User: What is the starting design, and how does it sit on its target?

The target is 5-hydroxyisourate hydrolase: MKKTASLLMLTTLAFAPAAFSAPAGTLSVHILDQQTGMPPSDVTVTLEKQQQDKWTPIASGKTDHDGRIKSLYPEDQDMQPGVYKVAFKTADYFHGKKLDSFFPEIPVLFTVTRTNEKLHIPLLLSQYGYSTYKGS

The starting design is a 67-residue minibinder: GAEEFFQVLFSEEAMEKMLEELFRKHDEAHETGSPKAIREFKKALANYQMMERMKQALEMMERLRQQ

Here is the predicted structure of the unmutated complex.
Amino acid sequence: MKKTASLLMLTTLAFAPAAFSAPAGTLSVHILDQQTGMPPSDVTVTLEKQQQDKWTPIASGKTDHDGRIKSLYPEDQDMQPGVYKVAFKTADYFHGKKLDSFFPEIPVLFTVTRTNEKLHIPLLLSQYGYSTYKGS
Amino acid sequence: GAEEFFQVLFSEEAMEKMLEELFRKHDEAHETGSPKAIREFKKALANYQMMERMKQALEMMERLRQQ
Repeated sequence: MKKTASLLMLTTLAFAPAAFSAPAGTLSVHILDQQTGMPPSDVTVTLEKQQQDKWTPIASGKTDHDGRIKSLYPEDQDMQPGVYKVAFKTADYFHGKKLDSFFPEIPVLFTVTRTNEKLHIPLLLSQYGYSTYKGS
Repeated sequence: GAEEFFQVLFSEEAMEKMLEELFRKHDEAHETGSPKAIREFKKALANYQMMERMKQALEMMERLRQQ
């Protein structure tokens, strides 16, 4: 009885660790408002993949209270190599503050070279400029 | 010379590294709520903004020199 329970525990452990960081949730973004030093919440970000000279919609999300989308790529799917575009829909954020925005949106194109490559795209945002880089 | 030295100081790689550090300091300040971490973030933001303005000014001066 107790030895059978111990075998069950070992079987459970082997089954549970199968989830060592399968790279679901491989794409994240983070926005920071340069003018306030605060992260914008509720900003829409869309993801598209280039297929046959067209942009195919993959996902859409809204930034949380920390200005992040922790998992923009669908968590139960492998992210394949290719050319992708995230679009930060930042104009509504500024318009809600009664401020102008030079950019109607901010597209960032990037290349994925390995399946489930872990990617982070930070955006430092202002009304008339932005900075981005390949995060880690 | 001096022009090459300024190119290294304000290279895209140097500015990108400063931007990385800025986001890292923001994350630390947000996760901890520490007054020290918040001060370090605000200082890093001010420094990044100053360096960005200096880079733009040097680029404008170089453009005028080529006229």

Advisor: All structures here are computed, and each effect on binding is a calculated estimate, not a measurement. The binder's second helix lies across target strands and loops. Its F23 packs against target H30, L32, P122, L123, L124 and Y133, with binder L19 and H26 on either side, and its D27 forms a salt bridge with target R68. The third helix meets target Q34, G37 and their surroundings. The best design so far serves as the template for each new one.

User: What does E16Q do to the binder?

Advisor: It is expected to make little difference, so the template stays. Glutamine rests against target Y133 as glutamate does, suggesting that the charge is dispensable.

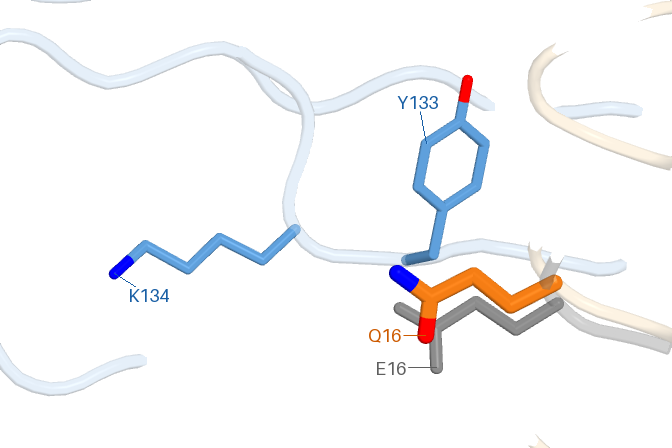
E16Q near target Y133 and K134, with the old side chain gray, the new one orange and target residues blue. The close-ups each come from a single predicted structure, whose polar contacts are dashed; the text follows the consensus of the predictions, so the two can differ.

User: What about E20D/L45E/Y48L/Q49L?

Advisor: This design is expected to hurt binding, and its placement is uncertain. In the template, binder Y48 and Q49 hydrogen-bond to target S131 and the Q34 backbone, respectively. Leucine side chains can do neither, which may contribute.

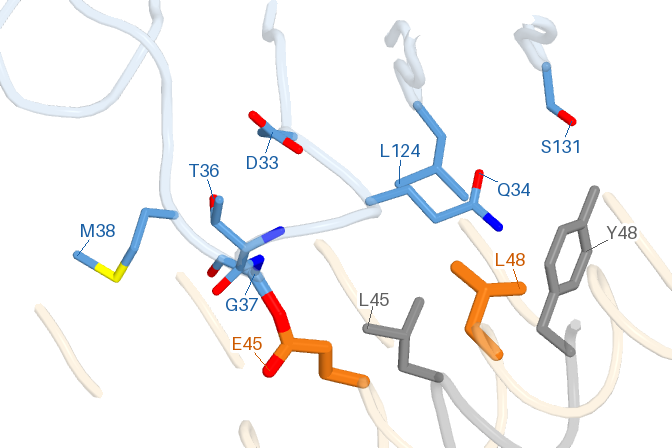
L45E and Y48L near target Q34, L124 and S131.

User: And E20P/L22I/F23L/E52S?

Advisor: These mutations are also expected to hurt, with no dependable pose. Proline may disrupt the second helix, and leucine offers less surface than the F23 ring, but their effects cannot be separated.

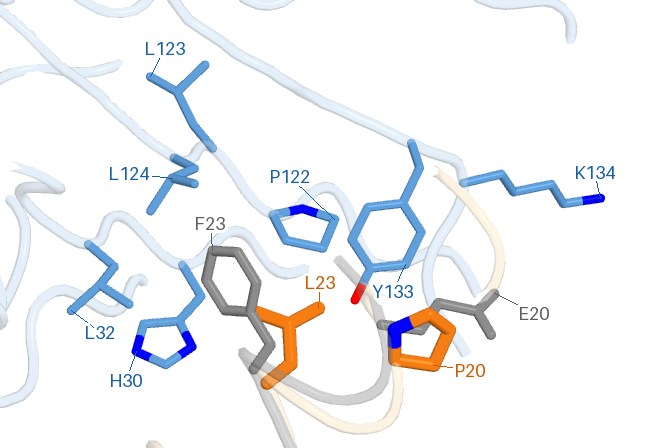
F23L and E20P on the template's pose, near target L32, P122 and Y133.

User: How does H26Y fare?

Advisor: It is expected to help greatly, and becomes the template. Histidine packs against target L32 and P39. Tyrosine keeps those contacts, reaches target H30 and D66, and hydrogen-bonds to D66. A longer ring tipped with a hydroxyl seems to suit this nonpolar patch with an acidic edge.

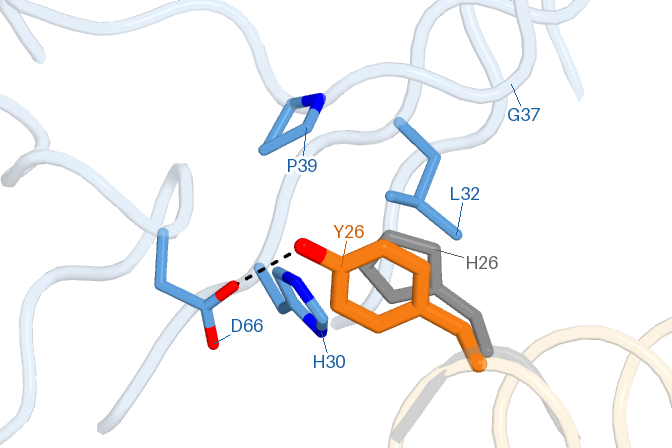
H26Y among target H30, L32, P39 and D66.

User: What happens with F23Y/H30K/F41D/L45V?

Advisor: The combination is expected to hurt badly, and cannot be placed reliably. One possible cost is putting a charge where binder F41 lies against target G37. Binder position 23 also gains a hydroxyl in largely nonpolar surroundings.

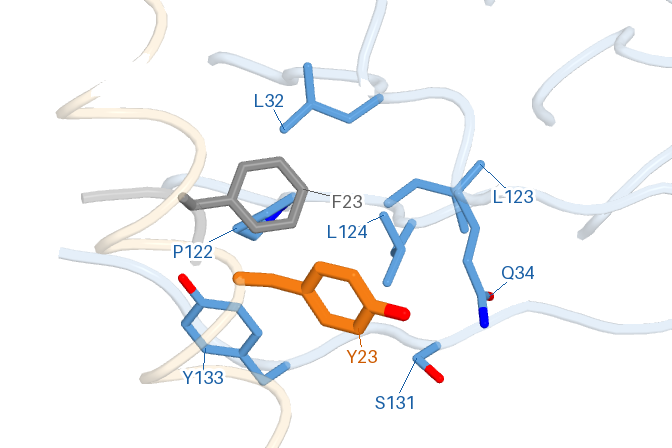
F23Y on the template's pose, near target L32, P122 and L124.

User: And Y26I alone?

Advisor: That is expected to hurt severely. No trustworthy pose emerges, but isoleucine lacks both the ring and the hydroxyl that bonds to target D66. Hydrophobicity alone appears insufficient here.

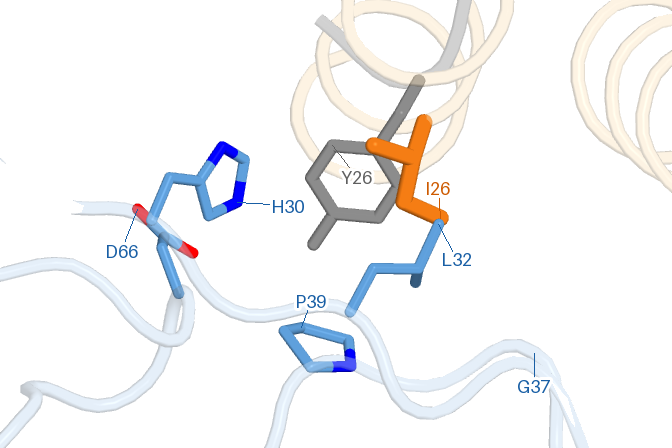
Y26I near target L32, P39 and D66.

User: What comes of E16Q/E20K/L22V/F41Y?

Advisor: Together they are expected to help, and all carry forward. Binder Y41 keeps the contact with target G37, hydrogen-bonds to its backbone and packs on target L32. Binder Q16 and K20 still touch target Y133. The smaller V22 leaves target L124 and only grazes L32, while binder L45 gains contact with L124. The new hydrogen bond is a plausible contributor, though no design isolates it.

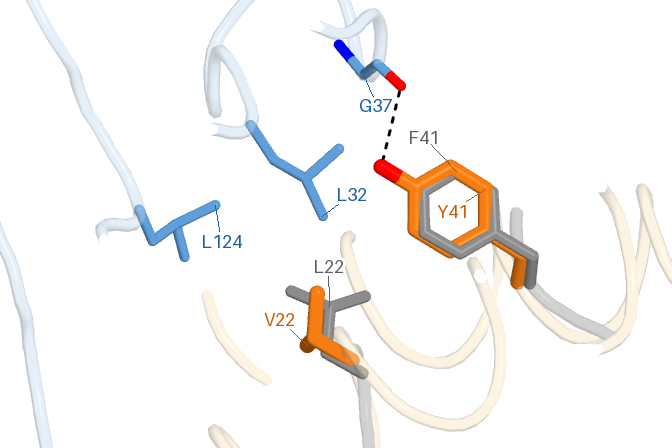
F41Y and L22V near target L32, G37 and L124.

User: How about F23I/D27E/L45K/E52Q?

Advisor: These are expected to hurt a great deal, leaving the pose unresolved. Branched isoleucine may fit poorly in place of F23, and lysine brings charge to a position that packs on target L124 and Q34.

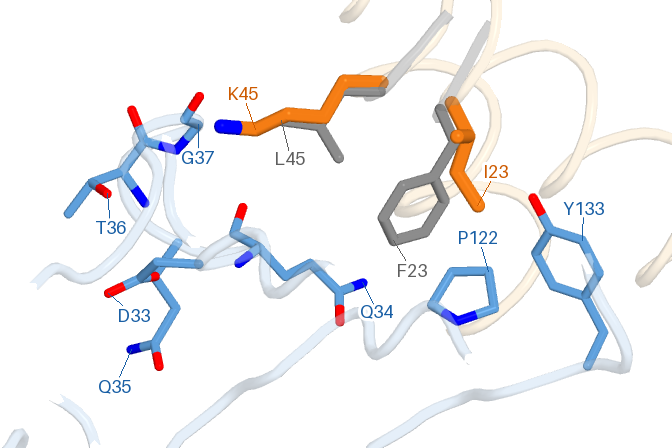
F23I and L45K on the template's pose, near target Q34, P122 and Y133.

User: What does L19H do?

Advisor: It is expected to hurt substantially. Histidine keeps leucine's contacts with target L124, S131, T132 and Y133, and even hydrogen-bonds to S131. However, binder F23 loses target Y133, L45 loses target L124, and Q49 stops packing on target Q34. The polar ring may unsettle the neighboring packing at a cost the new bond cannot repay.

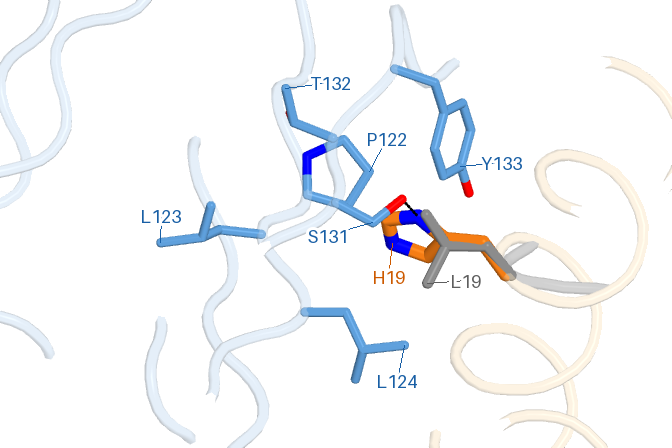
L19H near target L124, S131 and Y133, with the old binder laid onto the new pose.

User: And Q16K/Y26R/D27G/H30F?

Advisor: This set is expected to hurt heavily, and its position on the target is unclear. It removes the Y26 ring and the acid that pairs with target R68, while glycine may loosen the helix. Any of these could matter.

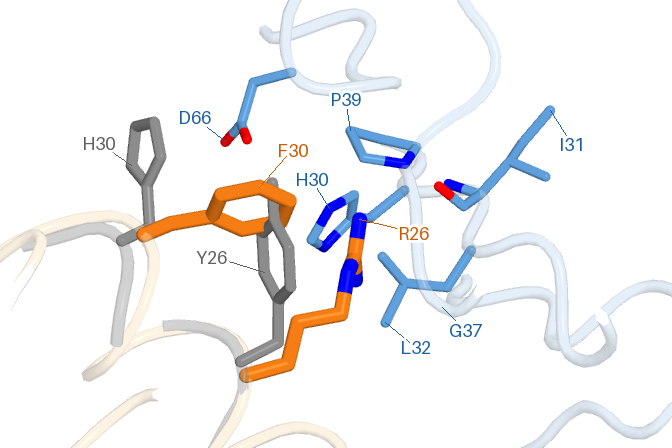
Y26R and H30F on the template's pose, near target L32, P39 and D66.

User: What about K20E/F23Y/Y41F/L45M?

Advisor: It is expected to hurt, and the binder shifts. Its Y23 hydrogen-bonds to the backbone of target H30, L123 and L124, but no longer packs on L123, L124 or Y133. Binder F41 loses the bond to target G37 and the contact with L32, while E20 and M45 keep their predecessors' partners. Trading packing for polar bonds may be unfavorable here.

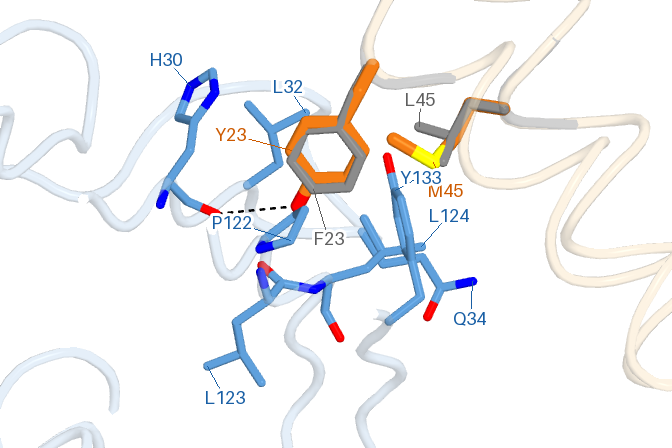
F23Y and L45M near target H30, Q34 and L124, with the old binder laid onto the new pose.

User: How does L19S/K20M/F23D/Y26M compare?

Advisor: It is expected to hurt sharply, with no credible pose. Both rings of the second helix disappear, and aspartate would face the nonpolar target L32, P122 and L124, probably a costly place for a charge.

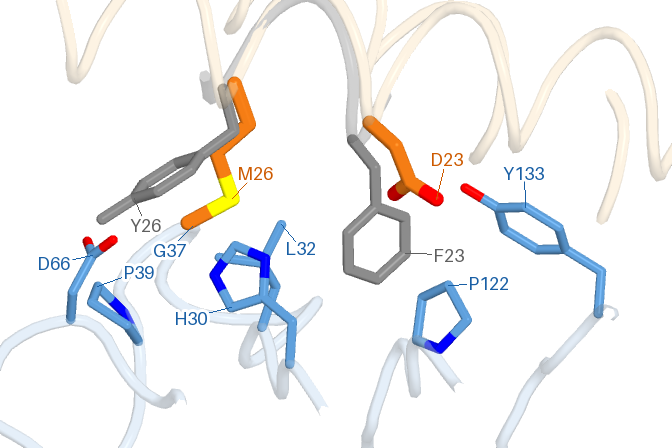
F23D and Y26M on the template's pose, near target L32, D66 and P122.

User: And Q16V/K20Y/Y26Q/E52I?

Advisor: These too are expected to hurt greatly, and the placement is doubtful. Glutamine may cover target L32 and P39 less well than Y26, and isoleucine cannot reproduce the hydrogen bond from binder E52 to target Q34.

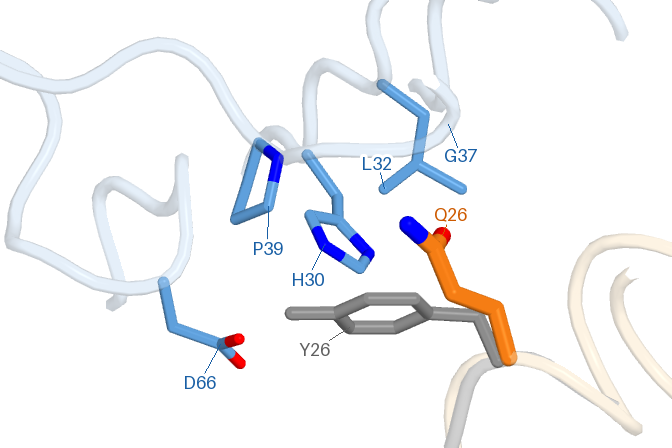
Y26Q on the template's pose, near target L32, P39 and D66.

User: What happens with L19A/Q49N/E52D/L58F?

Advisor: This design is expected to help, and becomes the template. Binder A19 still touches target L124 and Y133, though not S131 or T132. Nearby, binder Q16 gains a hydrogen bond to the target T132 backbone and V22 reaches L124, perhaps because alanine leaves more room, although L45 loses L124. Binder N49 bonds to both the backbone and side chain of target Q34, and D52 keeps its bond there. Position 58 makes no lasting target contact with either residue. Credit belongs to the set.

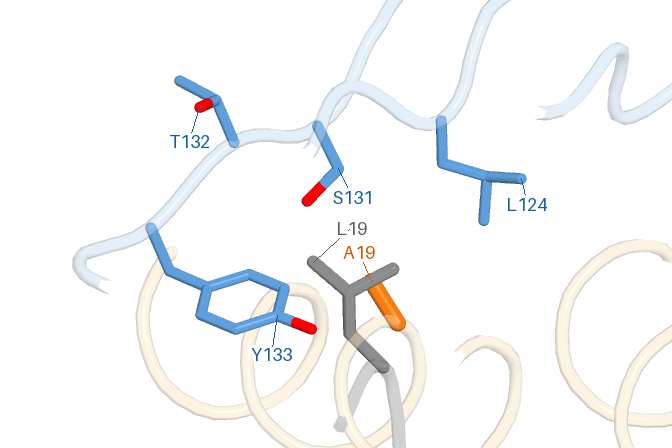
L19A near target L124, S131, T132 and Y133.

User: What about F23I/Y26H/Y41H/N49H?

Advisor: The mutations are expected to hurt considerably, and give no reliable pose. They replace the F23 ring along with the side chains that bond to target D66, G37 and Q34. Undoing H26Y is a likely part of the loss.

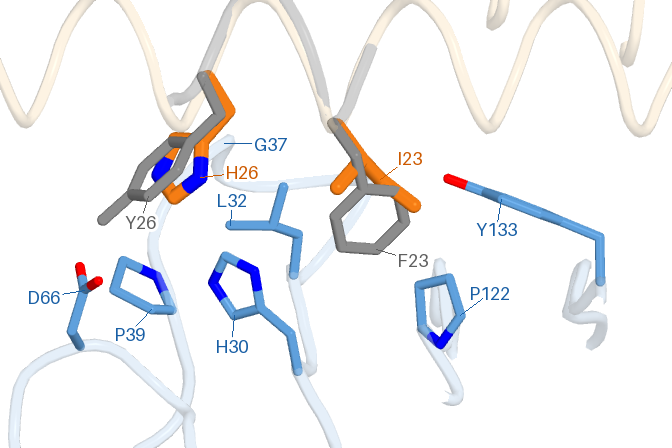
F23I and Y26H on the template's pose, near target L32, D66 and P122.

User: And Q16I/A19E/Y48I/N49D?

Advisor: They are expected to hurt. Binder I16 loses the bond to target T132, I48 loses target L124, and D49 only brushes target Q34. Binder E19 bonds to target S131 but leaves L124, as does V22. Again, a bond to S131 seems not to offset losses around it.

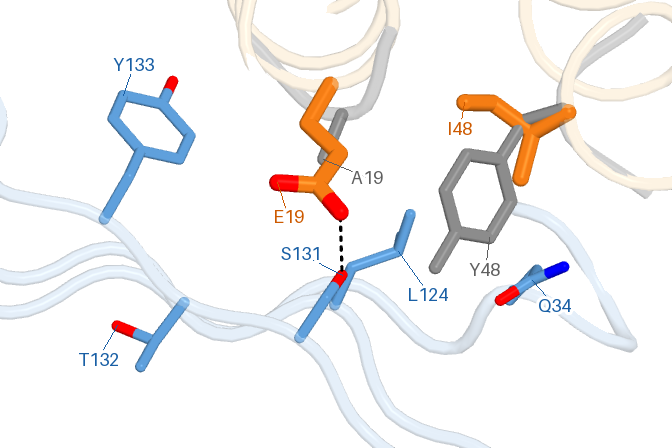
A19E and Y48I near target Q34, L124 and S131.

User: What does M18L/A19L/H30K/Y41F do?

Advisor: Binding is expected to stay about the same, so the template stands. Binder L19 regains target S131 and T132, K30 forms a salt bridge with target D66, and F41 packs on target L32. Meanwhile the backbone bonds to target G37 and T132 vanish, and binder position 18 still has no steady contact. Gains and losses may cancel.

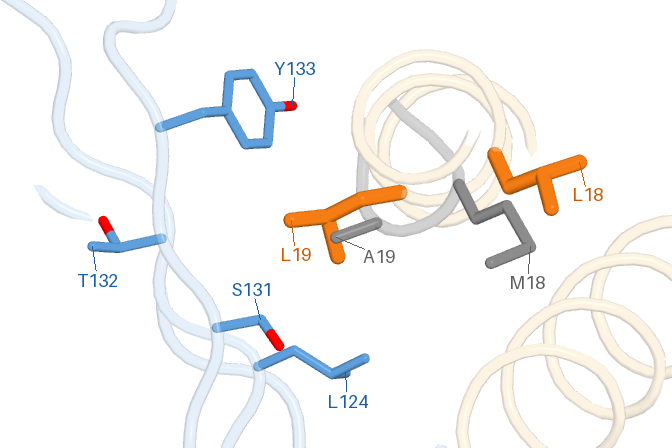
A19L and M18L near target L124, S131, T132 and Y133.

User: Which design is best overall?

Advisor: The one carrying E16Q/L19A/E20K/L22V/H26Y/F41Y/Q49N/E52D/L58F. It has a confidently modelled interface and is predicted to bind far better than the start.

Its sequence is: GAEEFFQVLFSEEAMQKMAKEVFRKYDEAHETGSPKAIREYKKALANYNMMDRMKQAFEMMERLRQQ

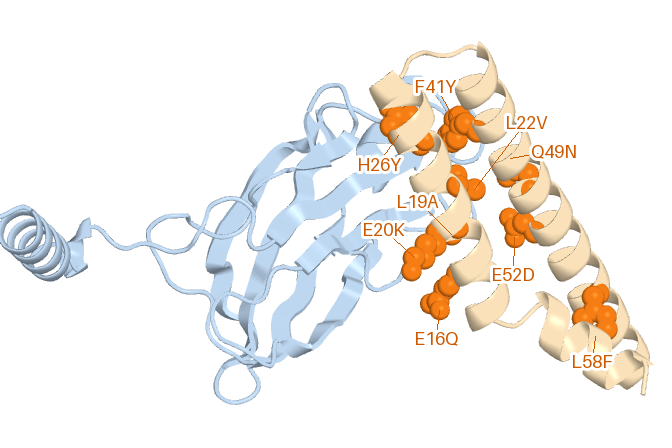
The final complex, with the target pale blue, the binder pale orange and side chains that differ from the start as orange spheres.

User: What does this target want from a binder?

Advisor: The predictions favor two aromatic anchors. Binder F23 covers the patch around target L32, P122 and L124; every design replacing it fares worse, though each has other mutations too. Binder Y26 has the clearest support, spanning target L32 and P39 while bonding to D66.

At binder position 19, the predictions favor nonpolar alanine or leucine against target L124 and Y133. Around this core, the best design uses Y41 and Q16 to bond to the target backbone, L45 and Y48 for packing, N49 and D52 to bond to target Q34, and D27 to pair with target R68, although these are supported only in combination.

The predictions argue against losing either anchor, placing histidine or probably other polar residues at binder position 19, and adding hydrogen bonds at the expense of the surrounding packing.